Scientist: An aspartate stands out on this target, a negative charge beside a long stretch of greasy helical surface. The protein belongs to the VanZ family and comes from Pontibacterium.

Target sequence: MPFQLRLRQLPFYCLLFIVTYLSTMPSVETPGVDLSDKVLHFLAYFGVTGAAYFGFPKASWRLAVFVILWGIGIELVQWQLPTRMFELLDILANSLGCLAGWQLMKGLRHLYQRIIA

Starting 64-residue minibinder: PFDSLPPEEQKIFLFAVSYVKYFLKFFLPLYFDYQYRAARRAGDPELAYRIAIAKKAAADFLDQ

Predicted structure:
């Protein structure tokens, strides 16, 4: 039983690592709002949150808060990096992605229960 | 080894690998395309070339 839980949790830890690595990697950033960048932030945290709720099936809204706080922490680390900038819109995009992933997984669980009933 | 796992654990493992693989097959091209355009706008064609190489390497790895 614990090994099955570890297997379910692997996508979350893997994607969280990858997203964190890519977010803290030196990059060329230009001033201004770029929609593609905000879409990437949304998609990254949408995918991570989906994996989180797969790996922790009894998790509540607290898991979504943890992922949002992780995104805020990454933005604070980026502020300390000479090649990265702190952007409040990034936090918003991350948070919306996380909330969307949480609501999707919640909805899928409810739909699954209705189908098997 | 994979074949020694119980059938339930085999299903979980395959889904876990598939989730990560297909998410990255969707996400990484978009990420690298953004970084490529940013490098081009910054006037750094050597960096843009290295990003294109990284994109191809990632795609090749994920197709295995």
């Amino acid at each position: 039983m614990p090994f099955q839980l570890r297997l379910r949790q692997l996508p979350f830890y893997c994607l969280l690592f990858i997203v964190t690595y890519l977010s803290t990697m030196p990059s060329v950033e230009t001033p201004g709002v770029d929609l593609s960048d905000k879409v990437l932030h949304f998609l990254a945290y949408f995918g991570v949150t989906g994996a989180a709720y797969f790996g922790f099936p009894k998790a509540s809204w607290r898991l979504a808060v943890f992922v949002i706080l992780w995104g805020i922490g990454i933005e604070l680390v980026q502020w300390q990096l000479p090649t990265r900038m702190f952007e409040l819109l990034d936090i918003l995009a991350n948070s919306l992605g996380c909330l969307a992933g949480w609501q999707l997984m919640k909805g899928l669980r409810h739909l699954y229960q209705r189908i098997i009933a | 080894p994979f074949d020694s796992l119980p059938p339930e654990e085999q299903k979980i493992f395959l889904f876990a690998v598939s989730y990560v693989k297909y998410f990255l097959k969707f996400f990484l091209p978009l990420y690298f395309d953004y970084q490529y355009r940013a490098a081009r706008r910054a006037g750094d064609p050597e960096l843009a070339y290295r990003i294109a190489i990284a994109k191809k390497a990632a795609a090749d790895f994920l197709d295995q």

Colleague: That is the target's Asp37, at one end of the site, which the binder meets mainly through its first helix. Every structure and outcome here is computed, and none is measured.

Scientist: What happens with binder phenylalanine 15 to tyrosine, valine 20 to proline and phenylalanine 27 to tyrosine?

Colleague: Computed binding goes down. All three keep their contacts, but binder Tyr19 loses its hydrogen bond to the backbone of target Ala51. Proline may distort the helix, though its effect isn't isolated.

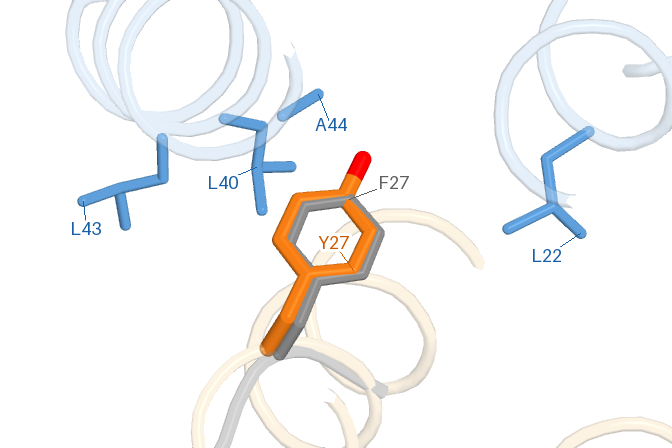
Phenylalanine 27 to tyrosine near target Leu40, Leu43 and Ala44, with the old side chain gray, the new orange and the target blue. Here and below, any dashes link polar atoms that lie close in one sampled model; the text follows the consensus of the predictions, so the two can differ.

Scientist: And tyrosine 34 to arginine?

Colleague: That is predicted to strengthen binding and becomes the baseline. Tyrosine only rests against target Asp34, Asp37 and Leu40. Arginine keeps Leu40, forms a salt bridge with Asp37 and hydrogen-bonds to the target's Val28 backbone. A long, positive side chain seems to suit this acidic patch.

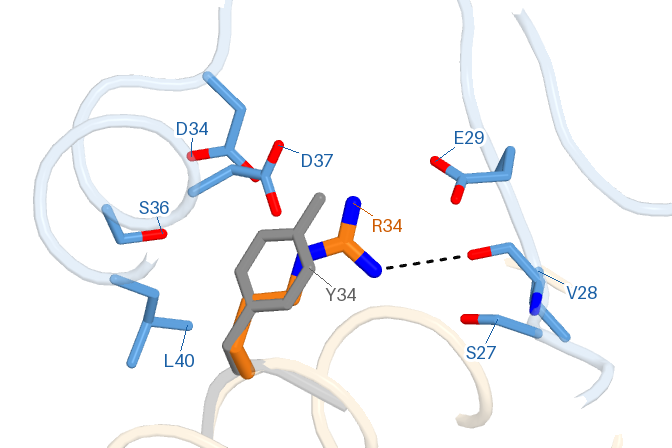
Tyrosine 34 to arginine, with target Val28, Asp37 and Leu40.

Scientist: Phenylalanine 23 to tyrosine?

Colleague: It is expected to hurt. The ring stays on target Leu15 and Gly47 but trades packing against Leu43 for hydrogen bonds to the Leu43 and Ala44 backbone. Burying a hydroxyl there may cost more than those bonds repay.

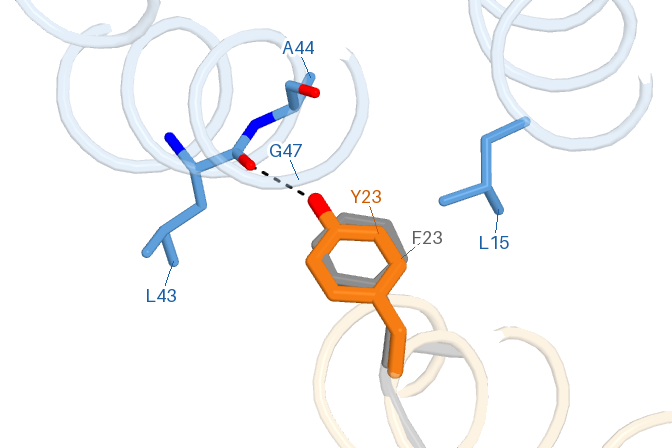
Phenylalanine 23 to tyrosine, with target Leu15, Leu43, Ala44 and Gly47.

Scientist: How about glutamate 8 to arginine, isoleucine 12 to threonine and alanine 16 to asparagine?

Colleague: This design is more likely to bind, by the model, so all three join the baseline. Arg8 lies against target Gln4, which glutamate only grazes. Thr12 keeps isoleucine's packing on target Leu7 and Arg8 and hydrogen-bonds to Gln4. Asn16 stays on target Pro11 and adds a bond to the Leu7 backbone. Polar groups appear to find partners here, but the credit is shared.

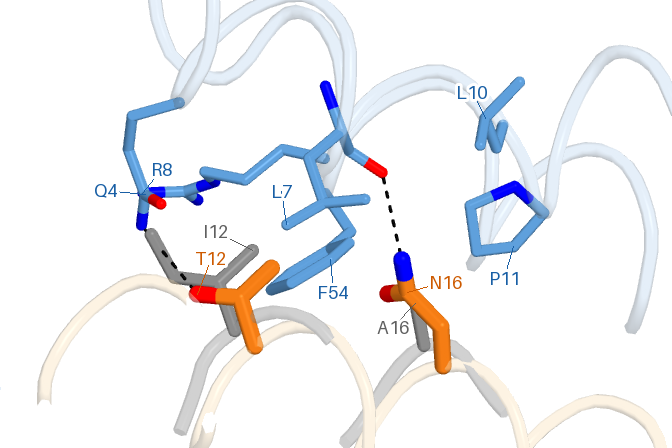
Isoleucine 12 to threonine and alanine 16 to asparagine, with target Gln4, Leu7, Arg8 and Pro11.

Scientist: Arginine 8 to glutamate, arginine 34 to tyrosine and leucine 47 to glycine?

Colleague: Together they are predicted to be damaging. The salt bridge to target Asp37 disappears, and the contact with target Gln4 fades. Glycine could also loosen the binder's second helix.

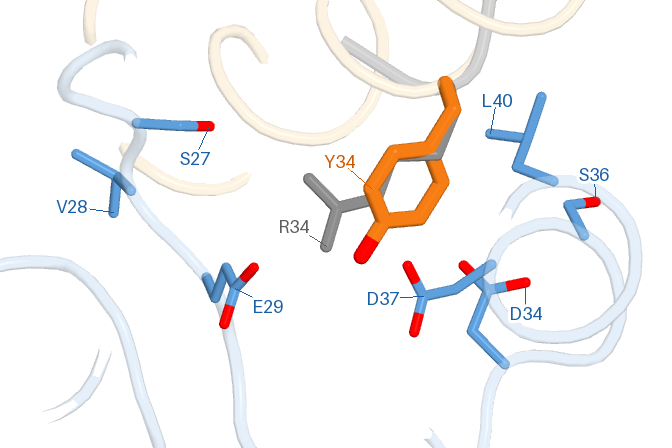
Arginine 34 to tyrosine, with target Ser27, Asp37 and Leu40.

Scientist: What about phenylalanine 27 to tyrosine alone?

Colleague: Computed binding falls. Both rings sit on target Leu40, Leu43 and Ala44, and the hydroxyl gains no bond. Contacts shift near the binder's N-terminus, but the cause is unclear.

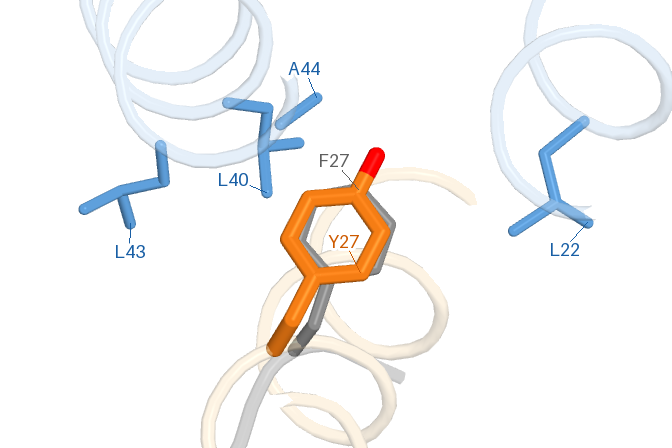
Phenylalanine 27 to tyrosine, with target Leu22, Leu40, Leu43 and Ala44.

Scientist: Aspartate 60 to arginine, in the second helix?

Colleague: That is predicted to weaken binding greatly. Neither residue holds a contact with the target, so any effect is probably indirect, perhaps through the binder's own charge balance.

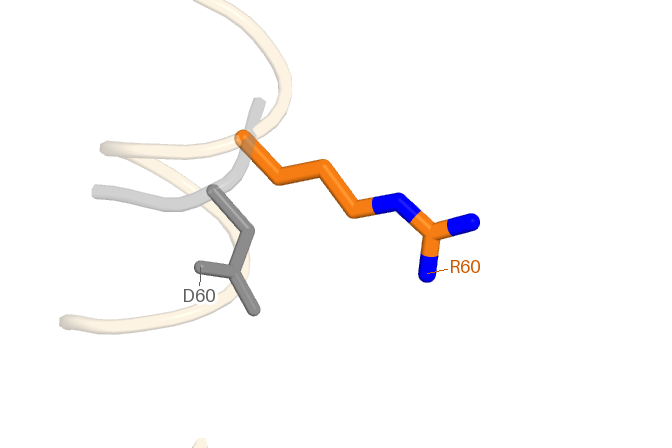
Aspartate 60 to arginine, with no target residue near enough to draw.

Scientist: Arginine 34 to asparagine?

Colleague: The design is much less likely to bind, by the model. Asparagine still touches target Leu40 but loses the Asp37 salt bridge and a hydrogen bond to Ser27. As with tyrosine, the missing charge is a plausible reason.

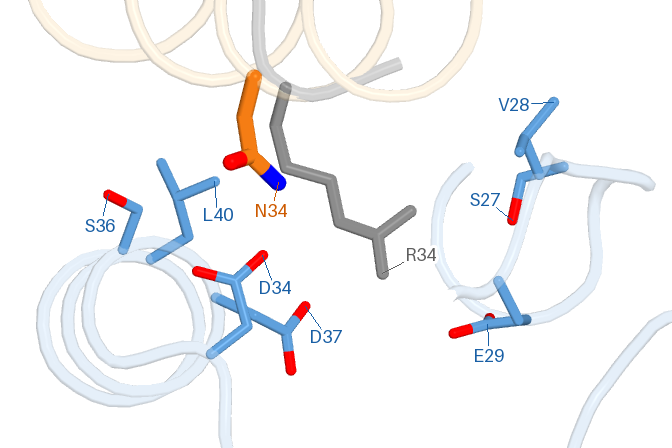
Arginine 34 to asparagine, with target Ser27, Asp37 and Leu40.

Scientist: Glutamate 9 to aspartate, tyrosine 19 to arginine and leucine 24 to methionine?

Colleague: Computed binding drops sharply. Tyr19 packs against target Leu15 and Ala51 and hydrogen-bonds to the Gly47 and Ala51 backbone. Arginine gives all that up for target Phe54, and its charge probably suits this nonpolar surface poorly. Asp9 also loses target Gln4, while Met24 only brushes target Ile18.

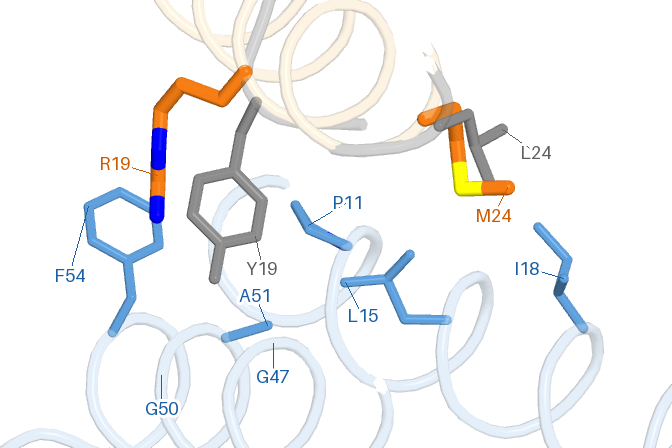
Tyrosine 19 to arginine and leucine 24 to methionine, with target Leu15, Ile18, Gly47, Ala51 and Phe54.

Scientist: Threonine 12 to tryptophan?

Colleague: The substitution is expected to hurt. The large ring keeps target Arg8 and reaches Phe54, but loses Leu7 and threonine's hydrogen bond to Gln4. It may be too bulky for that arrangement.

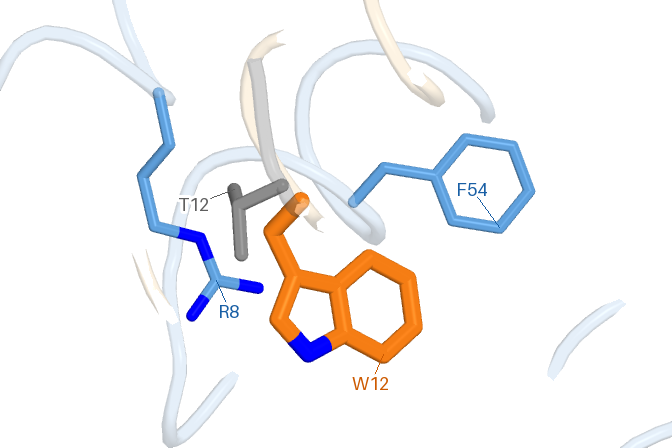
Threonine 12 to tryptophan near target Arg8 and Phe54, with the old binder laid onto the new pose.

Scientist: Leucine 24 to arginine, phenylalanine 27 to tryptophan and leucine 28 to methionine?

Colleague: That round is predicted to be severely damaging. The binder can't be placed reliably, so the new contacts are unknown. The old residues face target Ile18, Leu22, Leu40, Leu43 and Ala44, a greasy surface that may resist added charge or bulk.

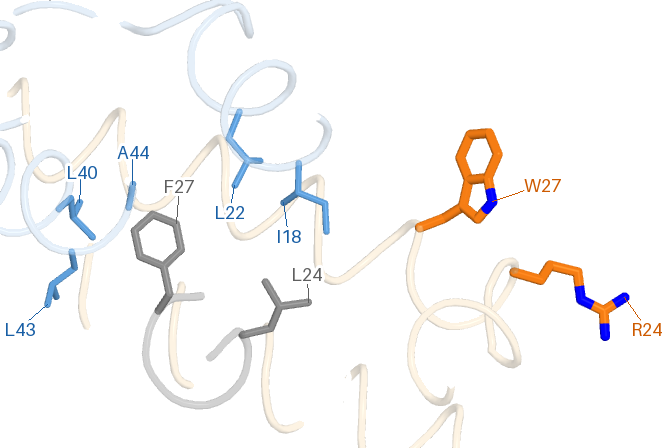
Phenylalanine 27 to tryptophan and leucine 24 to arginine, laid onto the earlier pose near target Ile18, Leu40 and Leu43.

Scientist: Leucine 5 to proline, phenylalanine 15 to leucine and alanine 38 to glutamate?

Colleague: These are expected to hurt considerably. Position 5 lets go of target Phe3, and position 15 of target Phe54. Glu38 also brings a negative charge close to target Asp34, where repulsion is likely.

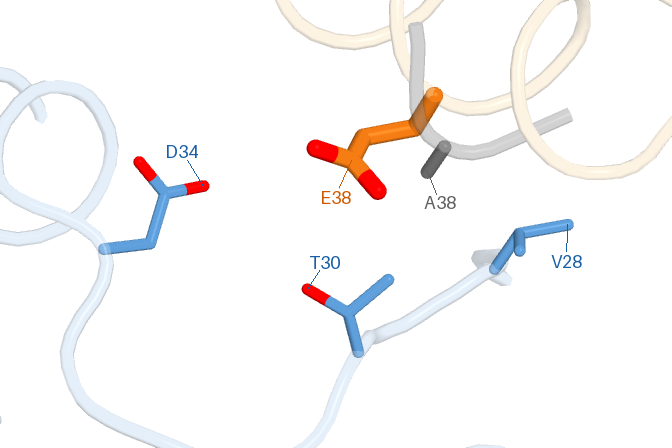
Alanine 38 to glutamate, with target Val28, Thr30 and Asp34.

Scientist: Glutamate 9 to aspartate, phenylalanine 15 to glutamine and leucine 24 to alanine?

Colleague: Computed binding goes far down. The three positions lose target Gln4, Phe54 and Ile18, respectively. Each replacement is smaller, so lost packing may add up along the helix.

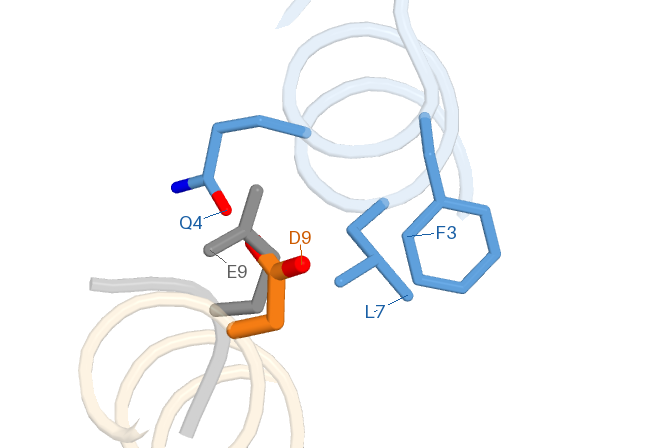
Glutamate 9 to aspartate, with target Phe3, Gln4 and Leu7.

Scientist: Phenylalanine 13 to leucine, phenylalanine 27 to tyrosine and alanine 57 to glutamate?

Colleague: The combination is predicted to be advantageous and becomes the baseline. Leu13 settles against target Leu7, which phenylalanine only grazes. Tyr27 adds target Leu22 to its contacts, while position 57 stays off the interface. Binder Lys11 and Phe15 now reach the target's C-terminal end. Since Tyr27 alone is predicted to hurt, the gain may come from its companions or their combination.

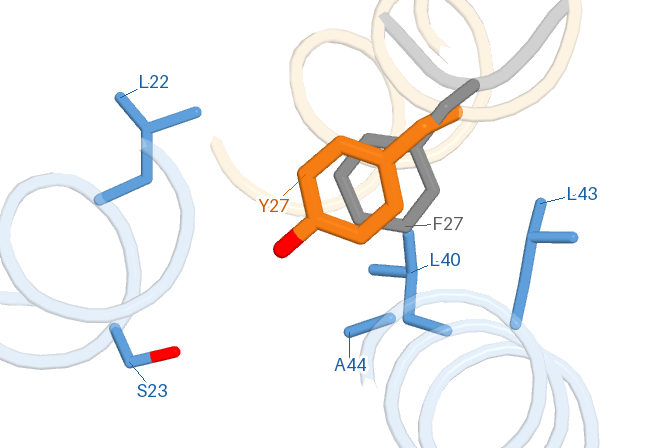
Phenylalanine 27 to tyrosine, with target Leu22, Ser23, Leu40 and Leu43.

Scientist: Glutamate 9 to valine, tyrosine 31 to valine and alanine 38 to asparagine?

Colleague: That design is far less likely to bind, by the model. Val9 keeps target Phe3 but loses Gln4 and Leu7. Val31 cannot make tyrosine's hydrogen bond to the target's Leu22 backbone. Asn38 gains a bond to target Ser27 but leaves Val28, apparently too little compensation.

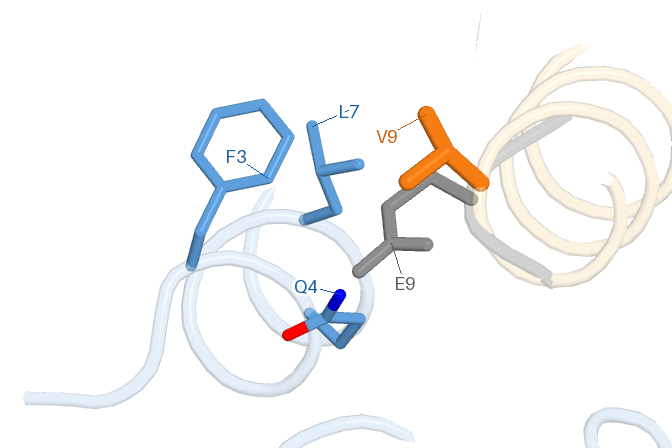
Glutamate 9 to valine, with target Phe3, Gln4 and Leu7.

Scientist: Glutamate 9 to glutamine, leucine 13 to tyrosine and alanine 38 to leucine?

Colleague: They are predicted to weaken binding. Positions 9 and 13 both slip away from target Leu7. Leu38 only skims target Ser27 and Val28, where alanine fits closely, so that loop may prefer a small neighbor.

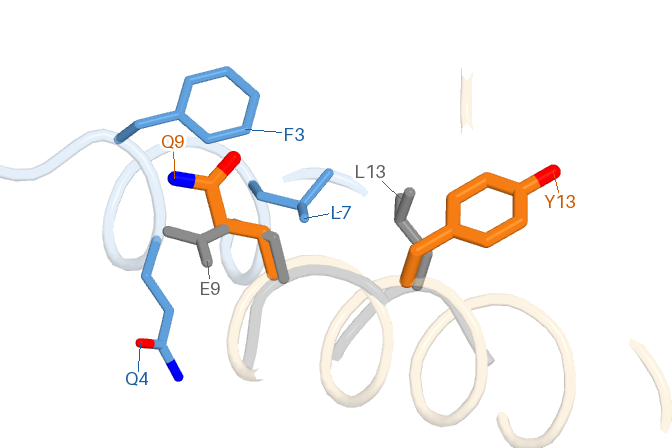
Glutamate 9 to glutamine and leucine 13 to tyrosine, with target Phe3, Gln4 and Leu7.

Scientist: Arginine 37 to lysine?

Colleague: Computed binding goes down. Arginine forms a salt bridge with target Asp34 and a hydrogen bond to Ser36, and lysine keeps neither. Their charges match, so arginine's reach and broad, forked tip probably matter.

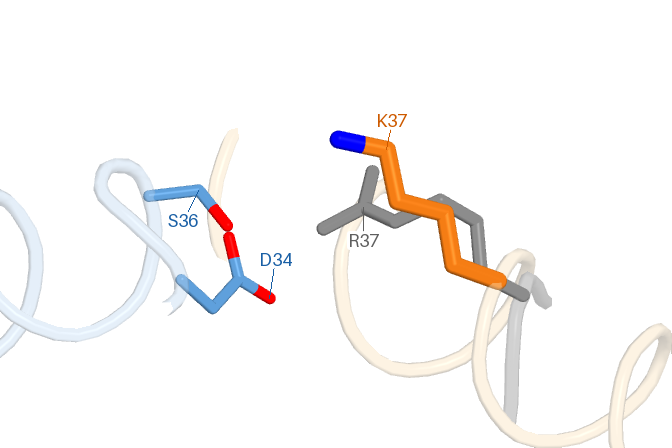
Arginine 37 to lysine, with target Asp34 and Ser36.

Scientist: Arginine 8 to glutamate, asparagine 16 to alanine and tyrosine 27 to phenylalanine?

Colleague: These reversions are expected to hurt badly. Position 8 loses its hold on target Gln4 and Ala117, position 16 its bond to the target's Leu7 backbone, and position 27 its contact with target Leu22. No single loss can take the blame.

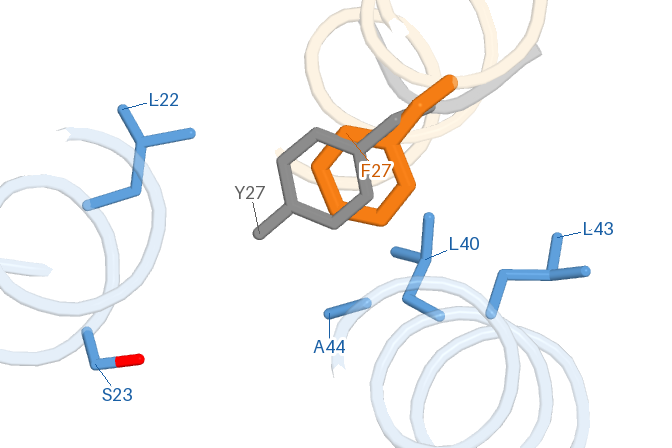
Tyrosine 27 to phenylalanine, with target Leu22, Leu40, Leu43 and Ala44.

Scientist: Which design comes out best overall?

Colleague: The baseline carrying Arg8, Thr12, Leu13, Asn16, Tyr27, Arg34 and Glu57. It is far more likely to bind than the start, by the model, and its predicted interface is confident.

Final sequence: PFDSLPPREQKTLLFNVSYVKYFLKFYLPLYFDRQYRAARRAGDPELAYRIAIAKKEAADFLDQ

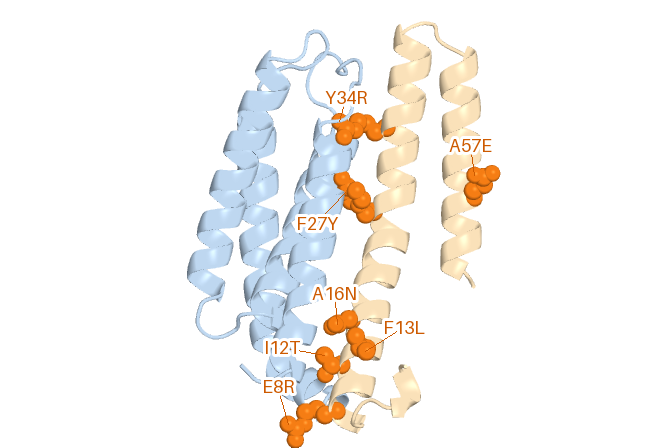
The whole final complex, with the target pale blue, the binder pale orange and the changed side chains as orange spheres.

Scientist: So what does this target want from a binder?

Colleague: The predictions favor a helix with an aromatic center and polar ends. Binder Phe15, Tyr19, Phe23 and a ring at 27 cover the greasy surface, with Tyr19 also bonding to target backbone. Tyrosine at 27 is favored only alongside other substitutions.

At one end, they favor binder Arg8, Glu9, Thr12, Leu13 and Asn16 around the target's N-terminal helix, though most of that evidence comes from grouped substitutions. At the other, single substitutions support arginines at binder 34 and 37, pairing with target Asp37 and Asp34, respectively.

They disfavor a hydroxyl at 23, bulk at 12 and arginine at 60. With less certainty, they also argue against proline mid-helix, charged or shrunken side chains in the greasy center, and negative charge beside target Asp34.